Scientist: The target is the EIIA component of the ascorbate-specific phosphotransferase system of Gammaproteobacteria, and the site spans helical, strand and loop residues. Our starting point is a helical, 80-residue minibinder.

Target sequence: MTIKELLIEADAIQVGVVESDWQRVIKLAARPLEAKGFISTEYSQAVIDNTLNHGAYYVFDEGIAIPHARPECGVRRNCFSLVVLEKPIPFADSEKADIVIMFGARDSNAHIEEGIRSIVALLDNNDTMAKLRMARSREEVVALL

Starting binder: MKSAEELIDEIIEKYAKDEEDKKLLKEIVDALYNKFKEIVGKEEFEKYKDSKIWVVFARSYLIMMETKEEKKKLLKKLKQ

Modelled complex:
């Protein structure tokens, strides 16, 4: 399944988000996944703890963050959540990101495949990243992906 | 400036608990390179194999495994 299909399935596209606290952003990104039962209520805190323990290694220079934790921390199904921030923020003491793609992978193989594919898909389309930052609705995001 | 290979070697040195572990982590990196090429195709692989993107992904796999059993399981899955 594509990242687009997984985002639509989870109903997890949020644009124009104003939030400067990276921990609150992670919780916000988790909520639609929790509502669908795709992750447990403990997963978002596990993502926060992972970031605090290992740093925000998942932040890229292009302003993309892919927060995640181990599959055992409450992932019930492979899923993505997209949050586009109005203003880039640091995750812990990272470089800033405004495109946040939280993911949950059920196992280590899915973690490899989905993590790599999501980044390559975005980087291969420079126009898509610029348009995502300007999107004002879920429908606009769906049309771009 | 350090290459992606040099950065990954530094990560392996930091996280390997012994020489057996070091060898296992190196095998995992090799398998990850092969999987990366399989997923993105040869053209994209050549573009990104020496980039920060690859190092970030390799690092996530190297730091999130706690035991030799986890490392061996991942290696087996990567070679499927």
């Amino acid at each position: 399944m594509t990242i687009k299909e997984l985002l639509i399935e989870a109903d997890a596209i949020q644009v124009g988000v104003v939030e400067s606290d990276w921990q609150r952003v992670i919780k916000l990104a988790a909520r639609p996944l929790e509502a669908k039962g795709f992750i447990s209520t403990e997963y978002s805190q596990a993502v926060i703890d992972n970031t605090l323990n290992h740093g925000a290694y998942y932040v890229f220079d292009e302003g993309i963050a892919i927060p995640h934790a181990r599959p055992e921390c409450g992932v019930r199904r492979n899923c993505f959540s997209l949050v586009v921030l109005e203003k880039p923020i640091p995750f812990a003491d990272s470089e800033k990101a405004d495109i946040v793609i939280m993911f949950g992978a059920r196992d280590s193989n899915a973690h490899i495949e989905e993590g790599i594919r999501s980044i390559v898909a975005l980087l291969d389309n420079n126009d898509t990243m610029a348009k995502l930052r300007m999107a004002r609705s879920r429908e606009e995001v769906v049309a771009l992906l | 400036m350090k290459s992606a290979e040099e950065l990954i070697d530094e990560i392996i040195e930091k996280y390997a608990k012994d020489e057996e572990d070091k060898k296992l982590l190196k095998e995992i990196v090799d398998a990850l390179y092969n999987k990366f090429k399989e997923i993105v195709g040869k053209e994209e692989f050549e573009k990104y194999k020496d980039s920060k993107i690859w190092v970030v992904f390799a690092r996530s796999y190297l730091i999130m495994m706690e035991t030799k059993e986890e490392k061996k399981k991942l290696l087996k899955k990567l070679k499927q």

Colleague: All structures and binding effects here are computed predictions rather than laboratory measurements. Each variant is built on the incumbent, the best design so far, and compared with it. Swapped residues are always the binder's, and the partners they touch are the target's.

Scientist: Take serine in place of Asp18, tyrosine in place of Glu44, glutamine in place of Ser60 and isoleucine in place of Tyr61. Asp18 has no steady partner, Glu44 lies near like-charged Asp124, Ser60 touches Tyr57, and Tyr61 rests on His111 and Ile112, hydrogen-bonding to the latter's backbone. What's the verdict?

Colleague: Unfavourable, with weaker predicted binding. No reliable pose emerges. Glutamine may crowd the space by the target's Tyr57, but the swaps can't be separated.

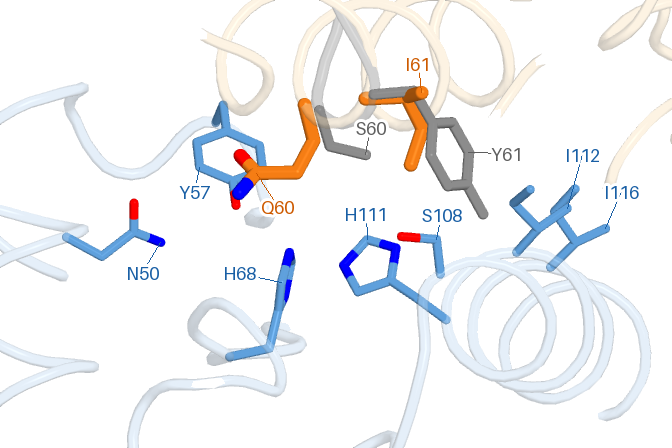
Glutamine in place of Ser60 and isoleucine in place of Tyr61, overlaid on the earlier pose near target Tyr57, His111 and Ile112, with old side chains gray, new ones orange and target residues blue. In every panel, a dashed line is a polar contact in that particular model; the discussion ignores those that don't recur across predictions.

Scientist: Ile63 touches His54 and Tyr57, and Glu66 forms a salt bridge with Arg70. With methionine in place of Ile63 and lysine in place of Glu66, is stronger binding predicted?

Colleague: No, it appears comparable. Methionine reaches His68, Ala69 and Arg70, while lysine sits near like-charged Arg70 but pairs with Glu72. Trading one salt bridge for another may even out.

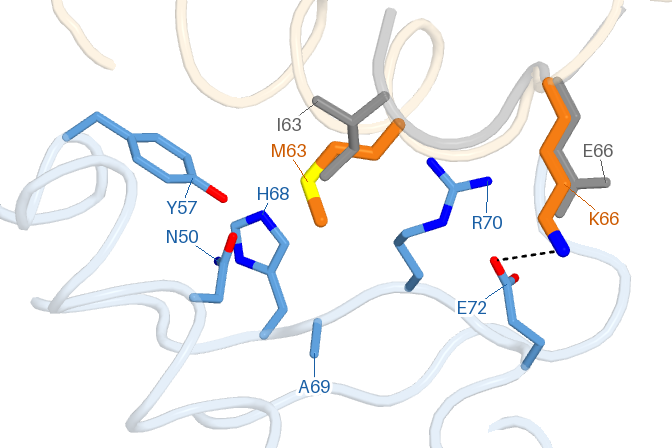
Methionine in place of Ile63 and lysine in place of Glu66 near target His68, Arg70 and Glu72, with the old binder overlaid on the new pose.

Scientist: Consider isoleucine in place of Leu32, arginine in place of Phe36, and leucine in place of both Glu66 and Glu70. Leu32 touches Ile112, Phe36 touches Ile116, and both glutamates pair with Arg70. Can this out-bind the incumbent?

Colleague: No, it's predicted to fall far short, with no dependable pose. Putting a charge against the target's nonpolar Ile116 and removing the acids beside its Arg70 are both plausible costs.

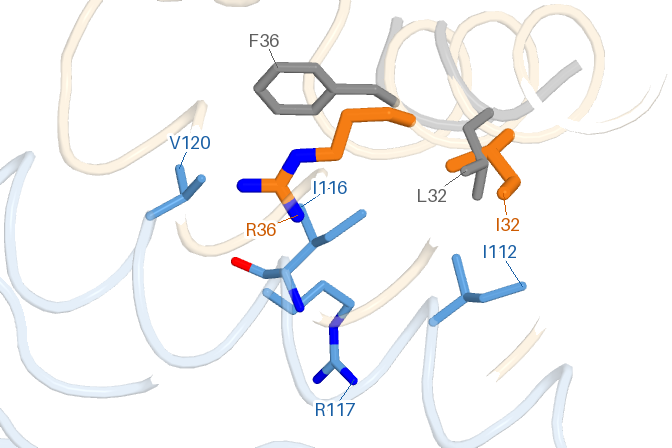
Arginine in place of Phe36 and isoleucine in place of Leu32, overlaid on the earlier pose by target Ile112 and Ile116.

Scientist: Glu38 has no steady partner, while Met64 lies against Ala69 and Arg70. Is aspartate in place of Glu38, with serine in place of Met64, likely to harm binding?

Colleague: No, likely neutral in the model. Neither new residue makes a lasting contact. The pose shifts, and binder Lys52 loses its salt bridge to target Asp61, but binder Tyr48 gains target Leu123. Such gains may offset the losses.

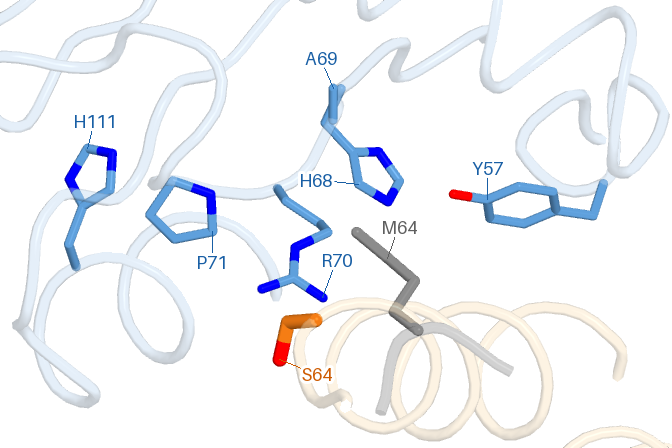
Serine in place of Met64, near target Ala69 and Arg70.

Scientist: Now phenylalanine in place of Lys52, arginine in place of Met64, leucine in place of Glu66 and methionine in place of Leu74. Lys52 pairs with Asp61, Met64 and Glu66 meet Arg70, and Leu74 grazes Ser108. What's the expected affinity change?

Colleague: A predicted decrease, and the pose is uncertain. Adding a positive charge near the target's Arg70 while removing an acid could create repulsion, though no swap is isolated.

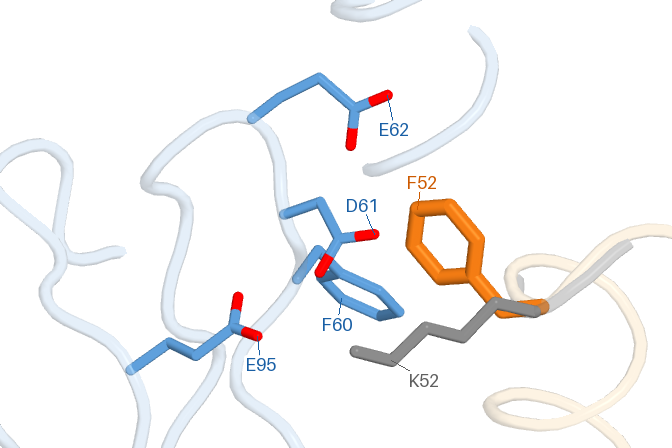
Phenylalanine in place of Lys52, overlaid on the earlier pose near target Phe60 and Asp61.

Scientist: Tyr61 rests on His111 and Ile112, and Lys77 brushes Asn109. What's the verdict on valine in place of Tyr61 with isoleucine in place of Lys77?

Colleague: Neutral: predicted binding is unchanged. Both new residues only skim those partners. Binder Phe57 picks up target Ile112 and binder Met64 picks up target His111, perhaps covering for the missing ring.

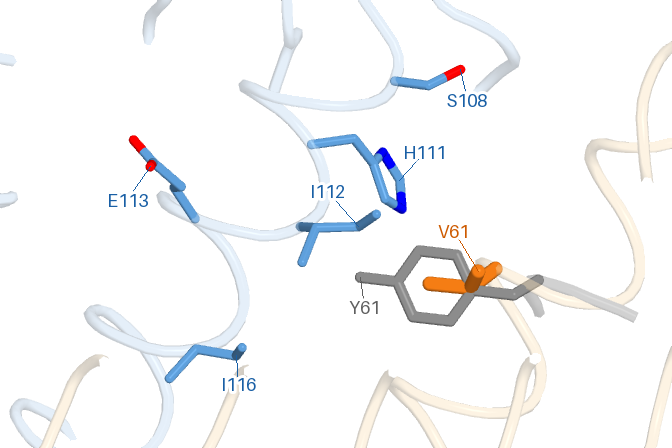
Valine in place of Tyr61, beside target His111 and Ile112.

Scientist: Arg59 leans on Tyr57, and Glu66 pairs with Arg70. Is methionine in place of Arg59, with asparagine in place of Glu66, predicted to bind more strongly?

Colleague: No, it looks comparable. The pose shifts, but methionine still meets Tyr57 and asparagine hydrogen-bonds to Arg70. Each seems to preserve part of the old role.

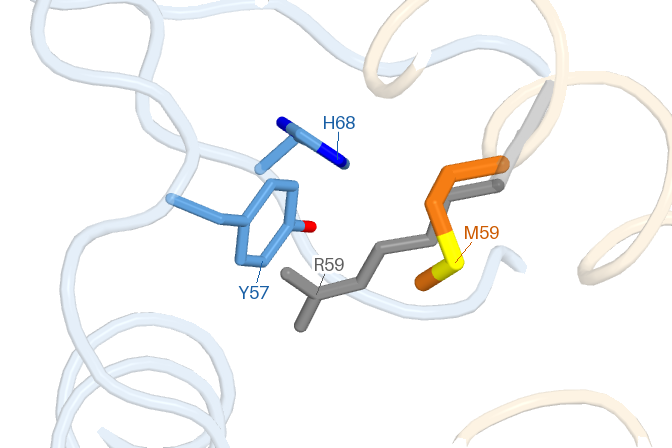
Methionine in place of Arg59 near target Tyr57 and His68, with the old binder overlaid on the new pose.

Scientist: Take asparagine in place of Ile53, methionine in place of Phe57, phenylalanine in place of Tyr61 and leucine in place of Lys77. Ile53 touches Phe60, Ile119 and Leu123; Phe57 covers Gly115, Ile116 and Ile119; Tyr61 meets His111 and Ile112; Lys77 brushes Asn109. Can this out-bind the incumbent?

Colleague: Yes, by a wide predicted margin, so all four swaps carry forward. Asparagine keeps Phe60 and hydrogen-bonds to Glu62, methionine lies against Phe60 and Ile119, phenylalanine covers Ile112 and Ile116, and leucine reaches Asp107 and Ile112. The set probably fits the nonpolar surface better while serving its polar edge, but the credit is shared.

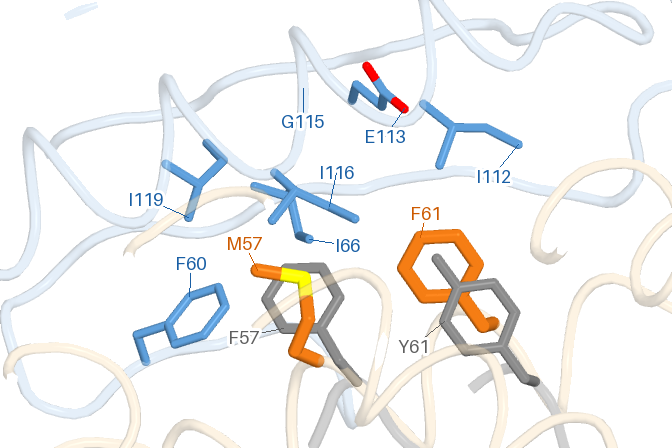
Methionine in place of Phe57 and phenylalanine in place of Tyr61, with target Phe60, Ile112, Ile116 and Ile119.

Scientist: Arg59 now touches Tyr57 and hydrogen-bonds to the backbone of His54, and Ser60 has a backbone hydrogen bond with His68. Is isoleucine in place of Arg59, with tyrosine in place of Ser60, likely to be harmful?

Colleague: Yes, likely very harmful, and the model finds no convincing pose. Isoleucine can't make arginine's hydrogen bond, and tyrosine may be too bulky for serine's space.

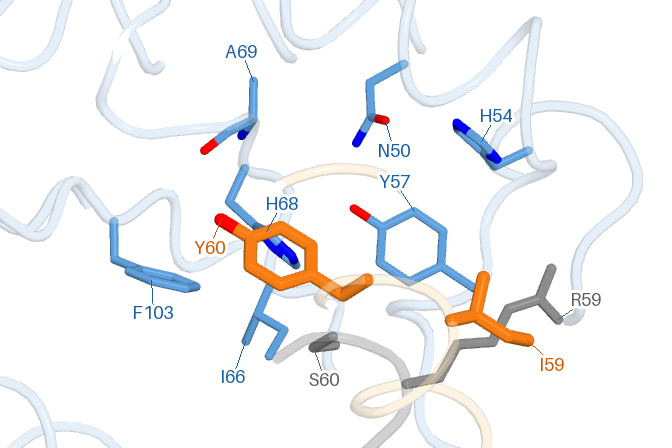
Tyrosine in place of Ser60 and isoleucine in place of Arg59, overlaid on the earlier pose near target His54, Tyr57 and His68.

Scientist: Phe36 touches Ile116, and Glu70 pairs with Arg70 while lying against like-charged Glu72. What affinity change is expected for histidine in place of Phe36 with phenylalanine in place of Glu70?

Colleague: A large predicted decrease, without a trustworthy pose. Histidine is a more polar partner for Ile116, and phenylalanine can't form the salt bridge. Either could be responsible.

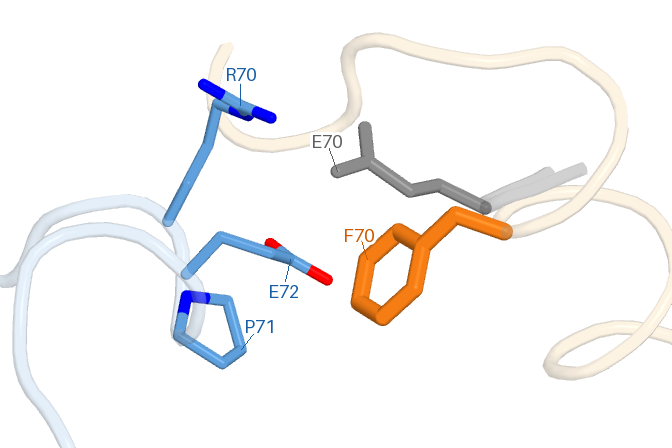
Phenylalanine in place of Glu70, overlaid on the earlier pose by target Arg70 and Glu72.

Scientist: Lys35 hydrogen-bonds to Asn109 and pairs with Glu113, and Ser60 bonds with His68. What's the verdict on glutamine in place of Lys35 with glutamate in place of Ser60?

Colleague: Strongly unfavourable, with much weaker predicted binding and no settled pose. Glutamine gives up a charge pair, and position 60 again receives a larger side chain, which may not fit.

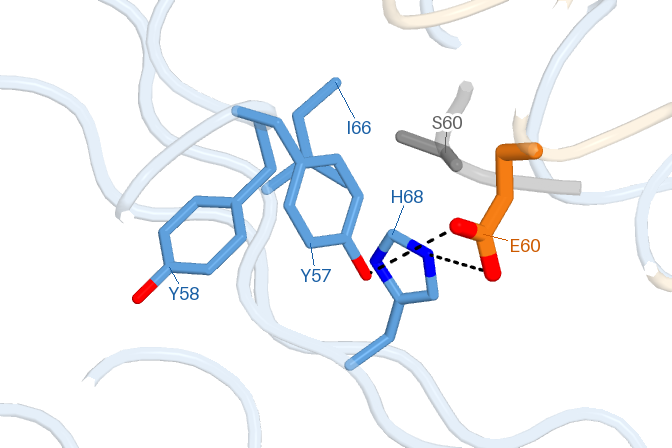
Glutamate in place of Ser60, near target Tyr57 and His68.

Scientist: Val56 touches Tyr58 and Phe60, and Met64 now meets His68, Pro71 and Phe103. Is threonine in place of Val56, with valine in place of Met64, predicted to bind more strongly?

Colleague: Yes, it appears to, and it becomes the incumbent. Threonine, shaped much like valine, keeps the same partners, while the new valine settles on Tyr57. Binder Tyr15 also gains a hydrogen bond to target His54. The pair may let the helix seat better.

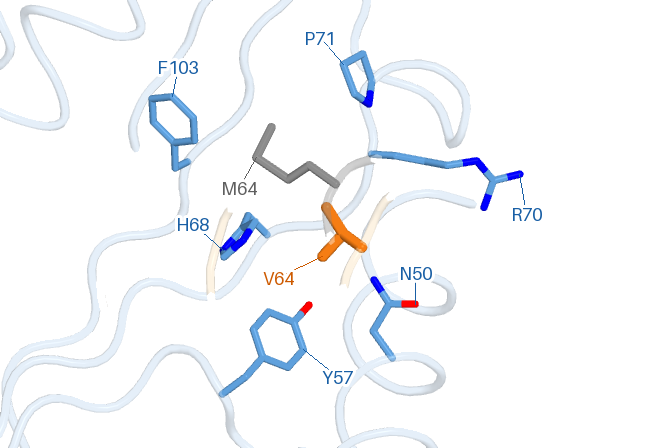
Valine in place of Met64, among target Tyr57, His68, Pro71 and Phe103.

Scientist: Consider lysine in place of Tyr33, valine in place of both Ile39 and Ile63, and histidine in place of Asn53. Tyr33 has no steady partner; Ile39 touches Glu113, Ile116 and Arg117; Ile63 meets His54 and Tyr57; Asn53 touches Phe60 and Leu123 and bonds to Glu62. Can this out-bind the incumbent?

Colleague: No, it falls far short in the prediction. The swapped positions keep their partners, so their contacts don't explain it. Elsewhere, binder Tyr15 and Lys35 lose hydrogen bonds, which may contribute.

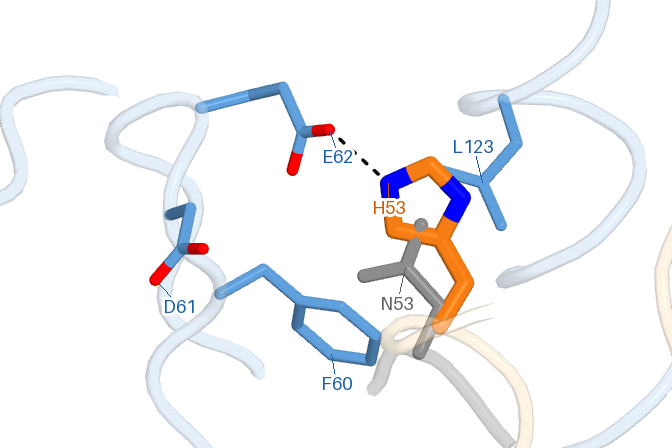
Histidine in place of Asn53, with target Phe60, Glu62 and Leu123.

Scientist: Arg59 rests on Tyr57, and Ile63 on His54 and Tyr57. Is leucine in place of Arg59, with valine in place of Ile63, likely to be harmful?

Colleague: Yes, the predicted harm is large. Valine keeps both partners and adds a backbone hydrogen bond to His54, but leucine only grazes Tyr57. Its shorter reach is a suspect, though binder Tyr15 and Lys35 again lose hydrogen bonds.

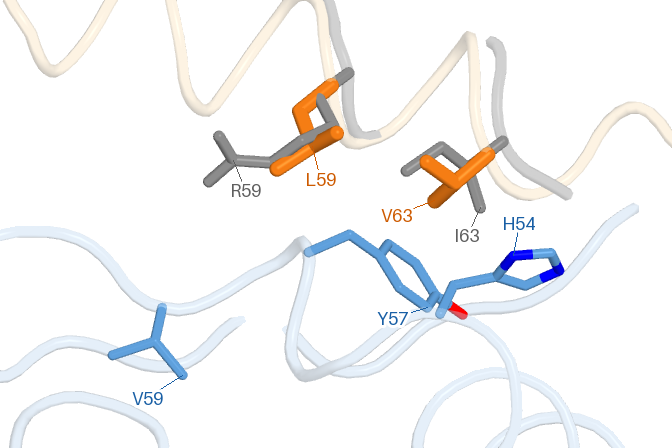
Valine in place of Ile63 and leucine in place of Arg59, beside target His54 and Tyr57.

Scientist: Arg59 touches Tyr57, and Glu70 pairs with Arg70 beside Glu72. What's the expected affinity change for lysine in place of Arg59 with phenylalanine in place of Glu70?

Colleague: A steep predicted decrease, with a shifted pose. Lysine holds on to Tyr57, but phenylalanine loses Arg70 and scarcely reaches Glu72. The missing salt bridge is a likely cause, as every variant removing it so far fares badly.

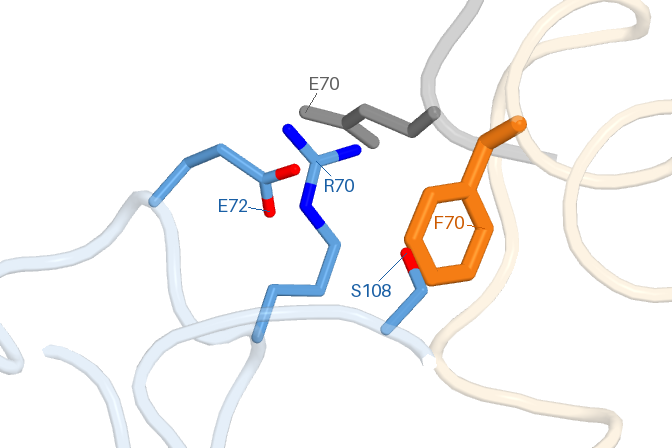
Phenylalanine in place of Glu70, near target Arg70 and Glu72.

Scientist: Take asparagine in place of Lys52, alanine in place of Val64, tryptophan in place of Glu70 and methionine in place of Leu78. The old residues meet Asp61, Tyr57, Arg70 and Ile112 respectively. What's the verdict?

Colleague: Very unfavourable: predicted binding is much weaker, and no pose is reliable. The swaps remove the charges facing Asp61 and Arg70 and trim the side chain on Tyr57, so several losses may add up.

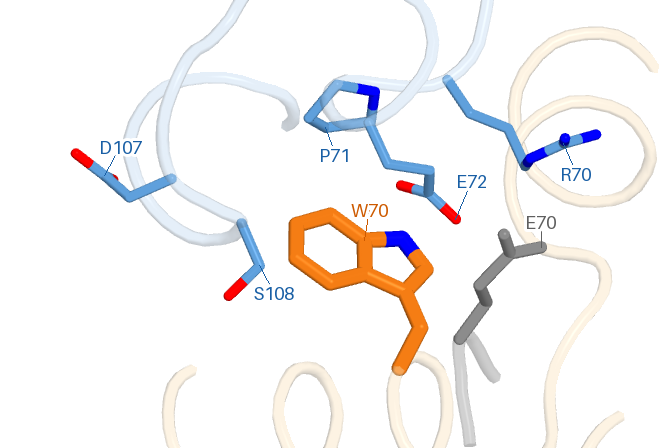
Tryptophan in place of Glu70, overlaid on the earlier pose near target Arg70, Pro71 and Glu72.

Scientist: Ile63 touches His54 and Tyr57, while Met65, in a loop, has no steady partner. Is valine in place of Ile63, with tyrosine in place of Met65, predicted to bind more strongly?

Colleague: Yes, it appears stronger, and both swaps are kept. Valine retains its partners. Tyrosine lies against Arg70, Ser108 and His111 and hydrogen-bonds to Ser108. A ring with a hydroxyl suits that polar patch and probably helps, though it isn't tried alone. Valine at 63 also appears in two poorly ranked variants, so context seems to matter.

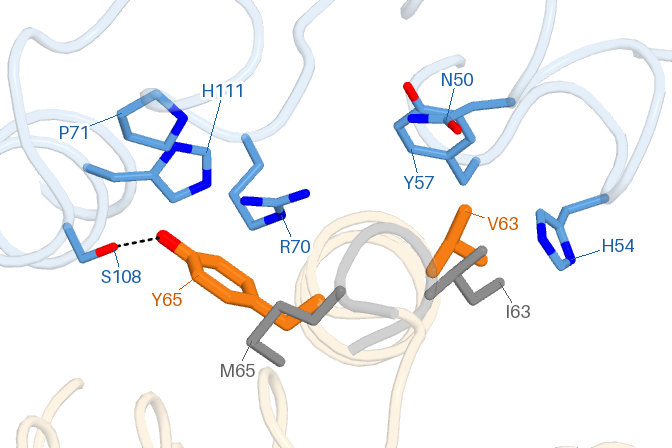
Tyrosine in place of Met65 and valine in place of Ile63, with target His54, Tyr57, Arg70, Ser108 and His111.

Scientist: Consider lysine in place of both Val40 and Phe61, alanine in place of Arg59 and arginine in place of Glu70. Val40 touches Val120, Phe61 covers His111, Ile112 and Ile116, Arg59 bonds to the His54 backbone, and Glu70 pairs with Arg70. Can this out-bind the incumbent?

Colleague: No, it's predicted to fall far short, with no credible pose. The lysines would bring charges onto nonpolar surface, alanine can't make the hydrogen bond, and arginine would face another arginine. Any could contribute.

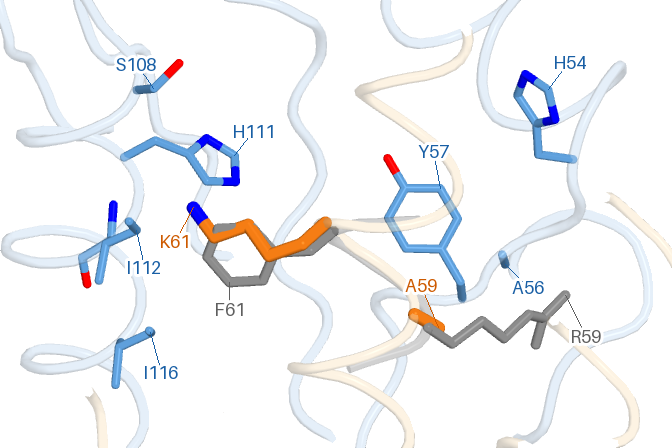
Lysine in place of Phe61 and alanine in place of Arg59, overlaid on the earlier pose near target His54, Ile112 and Ile116.

Scientist: Which design comes out best overall?

Colleague: The one that adds valine at 63 and tyrosine at 65. It also carries Asn53, Thr56, Met57, Phe61, Val64 and Leu77. Its interface is confidently modelled, and its predicted binding is far better than the starting binder's.

Final binder: MKSAEELIDEIIEKYAKDEEDKKLLKEIVDALYNKFKEIVGKEEFEKYKDSKNWVTMARSFLVVYETKEEKKKLLKLLKQ

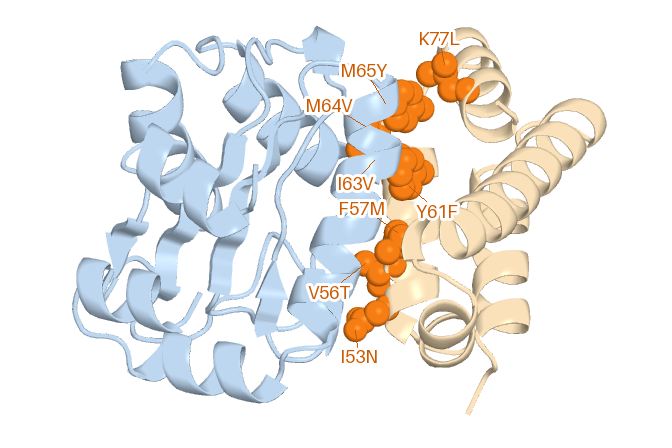
The final complex, with the target pale blue, the binder pale orange and side chains that differ from the start as orange spheres.

Scientist: So what does this target want from a binder?

Colleague: The predictions favour nonpolar cover for the target's Ile112, Ile116, Ile119 and Val120, supplied by binder Phe36, Ile39, Val40, Met57 and Phe61, with Leu74 and Leu78 also on Ile112. Binder Asn53 and Thr56 sit on target Phe60, and the binder's compact Ser60, Val63 and Val64 fit against target Tyr57.

Around that core, they favour matched polar groups: binder Glu70 opposite target Arg70, binder Tyr65 bonding to target Ser108, and binder Arg59 reaching the backbone of target His54. Methionine at 59 is tolerated in an earlier design, as are lysine and asparagine at 66.

They disfavour replacing the binder's Glu70, enlarging its Ser60, making its Phe36 polar, or putting charges against the target's nonpolar helix face. Since every variant combines swaps, these are inferred patterns rather than proven single-residue effects.